# Reading the interface of a minibinder for a family I36 peptidase inhibitor

The target, a protein of peptidase inhibitor family I36 or one domain of it: MRLRSALLAALGAALLTATTPASASAATGQFRYDYVTEEGYEATGFLNSPPSGRCIDLPGVGEDNPQPGHSPKNRTDAPATVFTDANCEGSSFTLRPRTGGASERLKVRSVVFN

The starting binder, 82 residues long: QLSLEELAEKALEIMAKKYPDAAEVVMRRAKNDEDAVYLVGVLAYYILKGNQYVLPPPKEIKKKYSKEEIRKMIEEFIKELQ

Structure prediction before any mutation:
């Protein structure tokens, strides 16, 4: 049985959502990043509808892990600014809402959604 | 009553529609159907329950959760999102 073959639908549902919710405190949607654990295993972190306007340290890629996160994908409705260091410090890059993403060369340890 | 693999397949189809980047991780990380079942189960659980979570590799998931627990996670996801 091939579970991979069940994913035939590339769902390009372009839904234009009206801005009726009180969404001032959170972005709607999912943010994803990849990283490598200290044990050498590949892992992936997700933020679901993260709070906006404040810095989020990405789980698993704090300063305790010598390797930062990478390959972020922003499927939220807000711009996501990612940072090389924790506490939204260091170099930054802003990912567009819904379509923003970067390769493994973009290293990330924190993010803020605006 | 669907098998565990059939439940996982159904959950993955739902996931591909609503959480395409989670489904992409299953496609990329699963080396076989058993890996996919465990990845889908944990992703299903955290999509319903978590605001922040990490997805470990399948070998770590298999150490933590029985197939029965994975089945419950998948069933709950389907129930809530289909």
């Amino acid at each position: 049985m091939r579970l991979r073959s069940a994913l035939l639908a590339a769902l390009g549902a372009a839904l234009l959502t009206a801005t009726t919710p009180a969404s001032a405190s959170a972005a709607t949607g999912q943010f994803r990043y990849d990283y490598v654990t200290e044990e050498g295993y590949e892992a992936t972190g997700f933020l679901n509808s993260p709070p906006s306007g404040r810095c989020i340290d990405l789980p698993g890629v704090g300063e305790d892990n010598p390797q930062p996160g990478h390959s972020p994908k922003n499927r939220t409705d807000a711009p996501a600014t990612v940072f090389t260091d924790a506490n939204c410090e260091g170099s930054s890059f802003t990912l567009r809402p819904r379509t923003g993403g970067a390769s493994e060369r973009l290293k990330v340890r924190s993010v803020v959604f605006n | 009553q669907l098998s565990l693999e059939e439940l996982a397949e159904k959950a993955l189809e739902i996931m591909a529609k609503k959480y395409p980047d989670a489904a992409e991780v299953v496609m990329r990380r699963a080396k076989n159907d058993e890996d996919a079942v465990y990845l889908v189960g944990v992703l299903a659980y955290y999509i319903l329950k978590g605001n922040q979570y990490v997805l470990p590799p399948p070998k770590e998931i298999k150490k933590k959760y029985s197939k029965e627990e994975i089945r419950k996670m998948i069933e709950e996801f389907i129930k809530e999102l289909q």

The site lies mainly on the target's strands, from Gln30 to Asn48. The binder's only strand, residues 52 to 55, pairs with the backbone of target Thr44 and Phe46, while its second helix lays side chains across target Arg32, Asp34 and Phe46. All structures and outcomes here are a structural model's predictions, plausible but unconfirmed by measurement.

## The helices and the paired strand

How does the binder fare with leucine in place of Met27 and lysine in place of Arg28, both in helix 2? The mutant is computed to be unfavorable against the starting design, the running best. Met27 has no stable partner, while Arg28 forms a salt bridge with target Asp34. Lysine keeps the charge but may bridge less well, although the mutant cannot be placed reliably enough to tell.

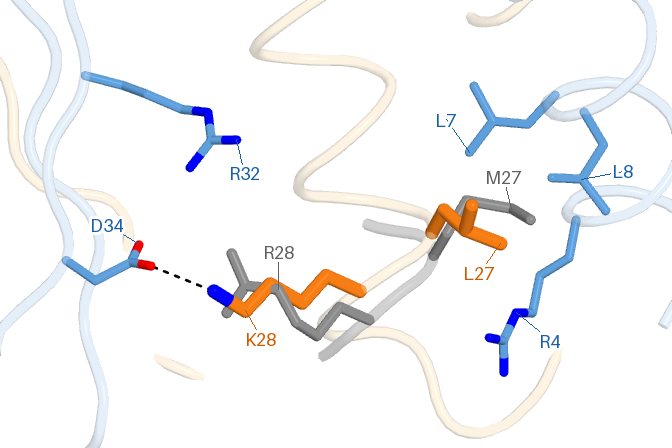
Lysine in place of Arg28 and leucine in place of Met27, with old side chains gray, new ones orange, and target residues including Leu7, Arg32 and Asp34 blue. Throughout, dashed lines are the polar contacts of just the one model drawn; the discussion ignores those that don't recur across predictions.

What about phenylalanine in place of Glu9 and glutamine in place of Lys17? The pair is computed to be about neutral and is not kept. Neither of these helix 1 positions holds a lasting contact with the target, before or after.

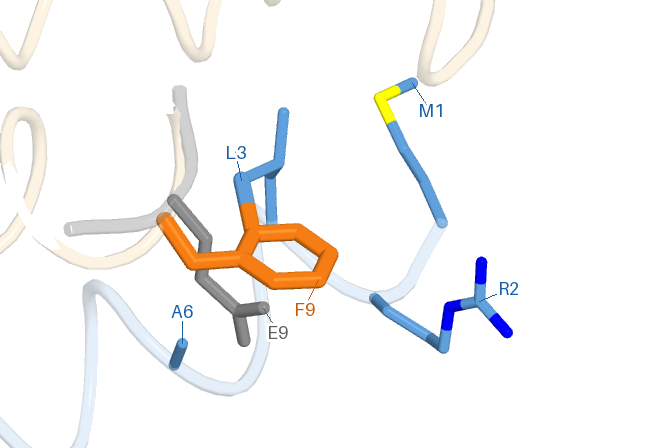
Phenylalanine in place of Glu9, with target Met1, Arg2, Leu3 and Ala6.

What follows from alanine in place of Met27 and phenylalanine in place of Arg29? The computed effect is unfavorable. Arg29 forms salt bridges with target Asp34 and Glu42 and hydrogen bonds to Thr44 and the Glu42 backbone. A phenyl ring can supply none of these, a plausible cost, but the changes come together and the new arrangement is uncertain.

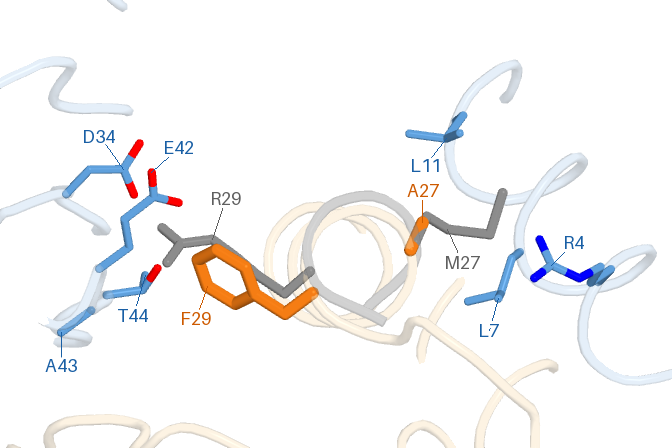
Phenylalanine in place of Arg29 and alanine in place of Met27, with target Leu7, Asp34, Glu42 and Thr44.

How do glutamate in place of Leu55, in the strand, and methionine in place of Pro57, in the following loop, compare? Together they are computed to be unfavorable. Leu55 pairs with the backbone of target Thr44, and Pro57 rests against target Tyr41. Added charge or a looser loop might disturb this stretch, though no dependable complex emerges to show it.

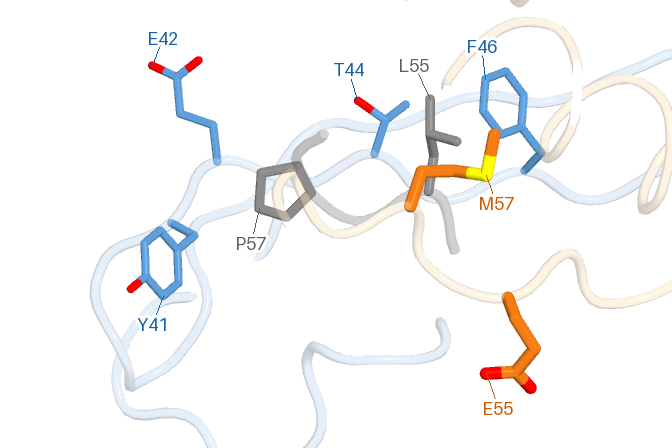
Glutamate in place of Leu55 and methionine in place of Pro57, overlaid on the earlier pose with target Tyr41 and Thr44.

Does methionine in place of Leu12, in helix 1, matter? It is computed to make little difference, so the starting design stays. Neither side chain engages the target steadily, and a new backbone hydrogen bond from binder Tyr46 to target Asn48 brings no evident benefit.

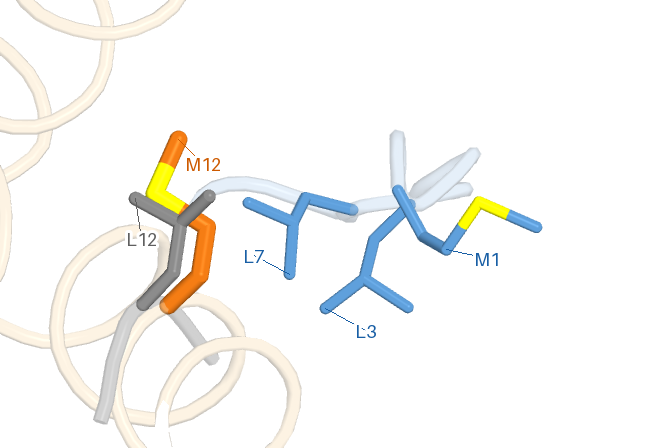
Methionine in place of Leu12, with target Met1, Leu3 and Leu7.

What happens with isoleucine in place of Arg28 and lysine in place of Leu55? This mutant is computed to be unfavorable. Isoleucine cannot replace the salt bridge to target Asp34, and lysine puts a charge where the strand meets target Thr44. Either could contribute, and the binder's position is left unresolved.

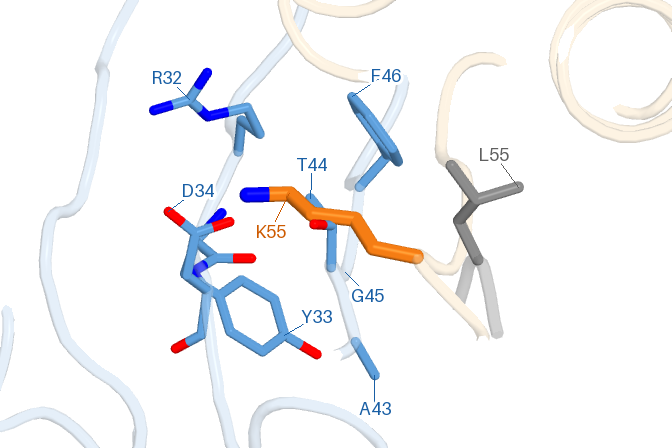
Lysine in place of Leu55, overlaid on the earlier pose with target Ala43, Thr44 and Phe46.

And leucine in place of Ala23, in helix 2, with tryptophan in place of Gln52, in the strand? The combination is computed to be unfavorable. Ala23 has no regular target contact, whereas Gln52 lies against target Leu47 and Pro59. Both replacements are bulkier, but without a trustworthy placement, crowding is only a guess.

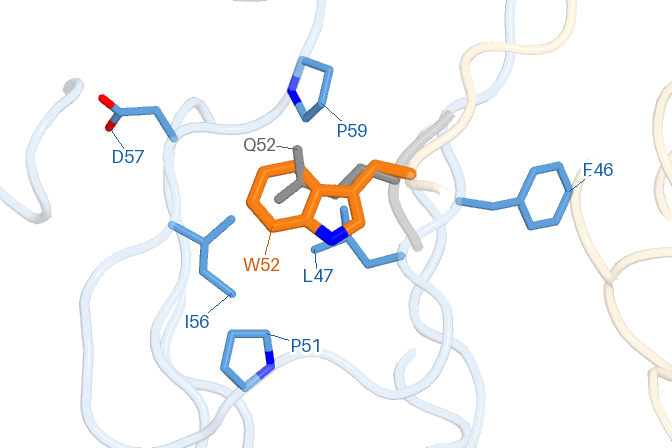
Tryptophan in place of Gln52, with target Phe46, Leu47 and Pro59.

## Helix 2 and the Tyr41 edge of the site

What does leucine in place of Asp21, early in helix 2, do? It is computed to be strongly favorable and gives a new running best. Aspartate leans on target Arg75 and forms a salt bridge with it. Leucine gives up that bridge but nestles among target Gln30, Phe31, Arg32, Lys73 and Arg75, with backbone hydrogen bonds to Gln30 and Arg32.

The binder shifts, bringing its Tyr19 against target Gln30 and Asn48 and its Glu24 into a salt bridge with Lys73, while its Val25 leaves Thr44. Arginine and lysine have long hydrocarbon stems, which may explain why this positively charged patch suits a nonpolar residue.

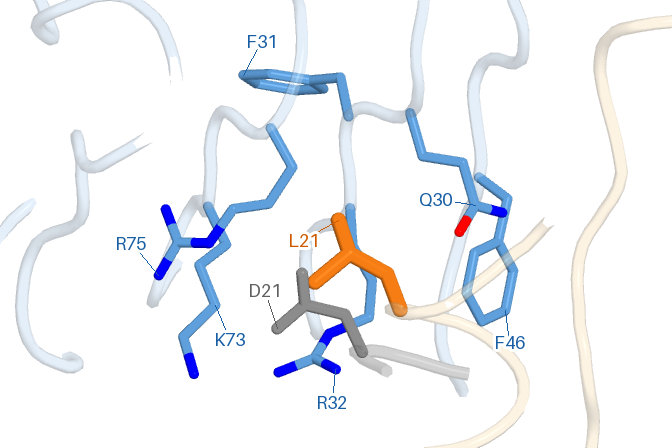
Leucine in place of Asp21, with target Gln30, Phe31, Arg32, Lys73 and Arg75.

What comes of alanine in place of Met27 with leucine in place of Glu60, in helix 4? The pair is computed to be favorable, and both changes are carried forward. Unlike methionine, Ala27 settles against target Leu7 and Leu11, and binder Val25 regains target Thr44. Leu60 meets target Tyr41 as glutamate does, perhaps suiting the ring better. Neither change can be credited alone.

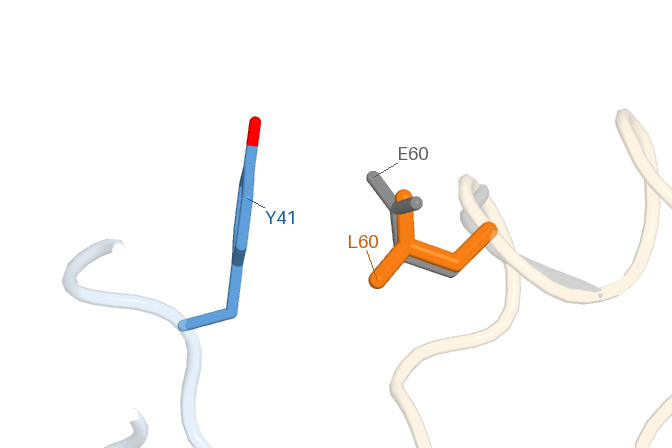
Leucine in place of Glu60, the two binders superimposed, with target Tyr41.

How does the running best respond to glycine in place of Leu21 and serine in place of Gln52? The computed result is strongly unfavorable. Glycine only grazes target Gln30, Phe46 and Arg75, while serine preserves the contact with Leu47. Binder Glu24 switches from target Lys73 to Arg75, and binder Asn51 loses its backbone bond to Asn48. Lost leucine packing is a plausible cause, though not an isolated one.

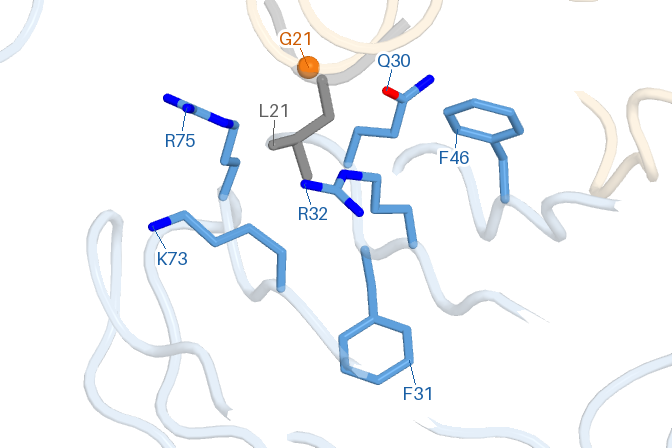
Glycine in place of Leu21, with target Gln30, Phe46 and Arg75.

What is the effect of asparagine in place of Ala22 and leucine in place of Pro56, just past the strand? This mutant is computed to be strongly favorable and becomes the running best. Asn22 keeps alanine's contact with target Phe46 and adds a hydrogen bond to Gln30. Leu56 brushes target Thr37, Glu42 and Ala43, where proline has no steady contact, and binder Pro57 now reaches Glu42. The new bond, a freer loop, or both may be responsible.

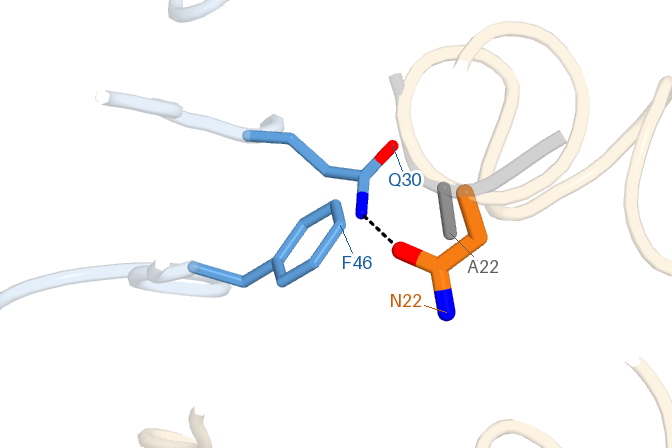
Asparagine in place of Ala22, with target Gln30 and Phe46.

## Around the target's Thr44

How does tryptophan in place of Val25, in helix 2, fare? It is computed to be roughly neutral, and valine stays. Both side chains sit on target Thr44 and Phe46. Tryptophan adds a hydrogen bond to Thr44, and binder Leu21 and Leu55 gain contact with Phe46. However, Leu21 loses target Arg32 and binder Arg29 loses its bridge to Asp34, so gains and losses may cancel.

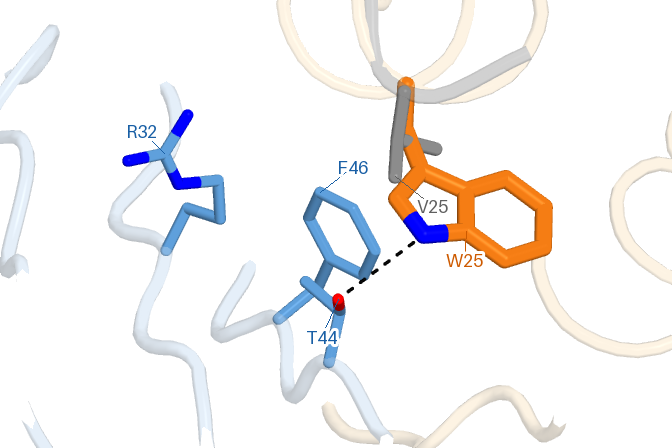
Tryptophan in place of Val25, with target Arg32, Thr44 and Phe46.

What about lysine in place of Leu55 on its own? The change is computed to be strongly unfavorable. Backbone pairing with target Thr44 gives way to a contact with Ala43, and the binder shifts, parting its Arg29, Leu43 and Gln52 from their links to target Asp34, Phe46 and Leu47, respectively. Even a residue that bonds through its backbone seems to need a suitable side chain.

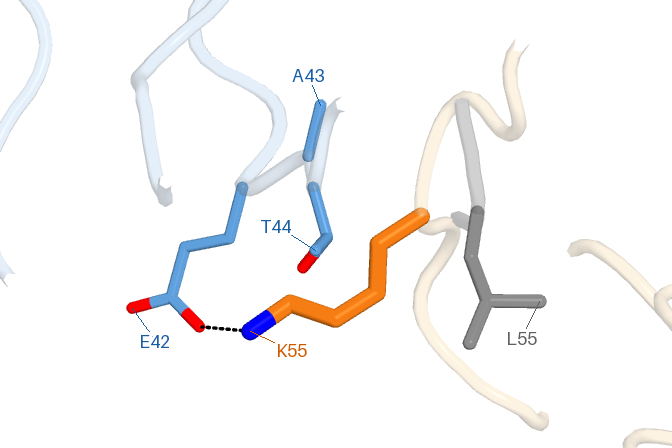
Lysine in place of Leu55, the two binders superimposed, with target Glu42, Ala43 and Thr44.

## Around the target's Gln30 and Asn48

What results from phenylalanine in place of Leu21 and proline in place of Leu56? Together they are computed to be strongly unfavorable. The ring keeps leucine's neighbors and adds target Phe46, but the backbone bond to Arg32 disappears, as does binder Glu24's bridge to Lys73. Pro56 only skims target Glu42 and Ala43, and binder Pro57 loses Glu42. An oversized ring and a stiffened loop are both possible causes.

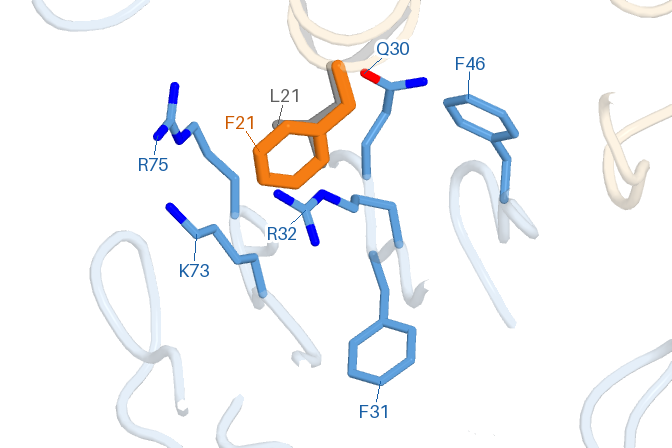
Phenylalanine in place of Leu21, the two binders superimposed, with target Gln30, Arg32, Phe46 and Lys73.

How do asparagine in place of Pro20 and arginine in place of Glu24, both in helix 2, turn out? Their computed effect is strongly unfavorable. Pro20 touches target Gln30 lightly, while Glu24 bridges target Arg32 and Lys73. Arginine would probably repel both, and removing proline may alter the start of the helix, but no clear binding geometry is available to check either idea.

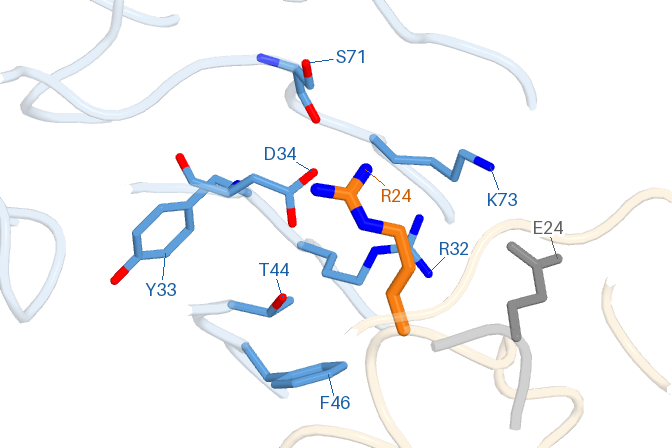
Arginine in place of Glu24, overlaid on the earlier pose with target Arg32, Asp34 and Lys73.

What does valine in place of Asn51, just before the strand, bring? It is computed to be strongly unfavorable. Asn51 lies against target Asn48 and pairs with its backbone, whereas valine makes only glancing contact with Phe46 and Asn48. The binder moves, and its Tyr19 also loses Asn48. Asparagine readily adopts turn shapes that branched valine resists, which may account for the result.

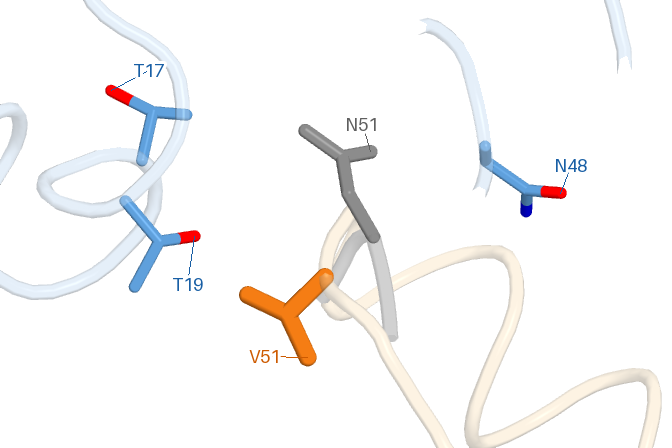
Valine in place of Asn51, with target Thr17, Thr19 and Asn48.

## The whole interface

The best design overall, computed to be strongly favorable against the start, carries Leu21, Asn22, Ala27, Leu56 and Leu60: QLSLEELAEKALEIMAKKYPLNAEVVARRAKNDEDAVYLVGVLAYYILKGNQYVLLPPKLIKKKYSKEEIRKMIEEFIKELQ

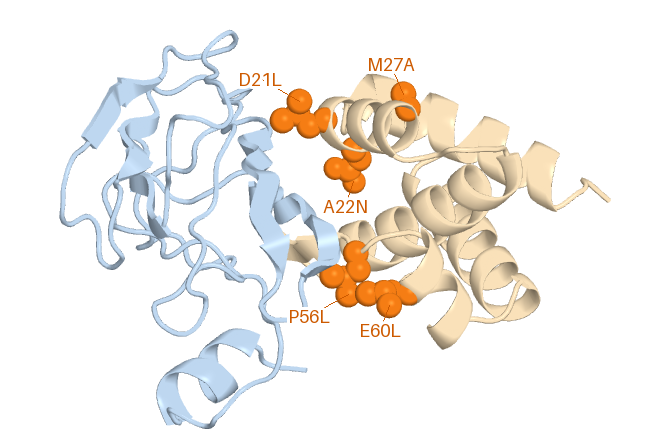
The whole complex, with the target pale blue, the binder pale orange, and side chains that differ from the start as orange spheres.

The predictions favor a binder that pairs a strand with the target's backbone and lays a helix beside it. On the helix, the clearest preference is for a medium-sized nonpolar residue, leucine, at position 21, among target Gln30, Phe31, Arg32, Lys73 and Arg75. Acidic Glu24 faces target Arg32 and Lys73, basic Arg28 and Arg29 face Asp34, and valine suffices at 25. Along the paired stretch, the predictions favor asparagine at 51 and leucine at 55, with Tyr53 bonded to target Phe46 between them. Polar Asn22, small Ala27 and nonpolar Leu56 and Leu60 are supported only as parts of paired changes.

The predictions argue most directly against valine at 51 and lysine at 55. With less certainty, since other changes accompany them, they also disfavor glycine or phenylalanine at 21, a positive charge at 24, and replacing the arginines at 28 and 29.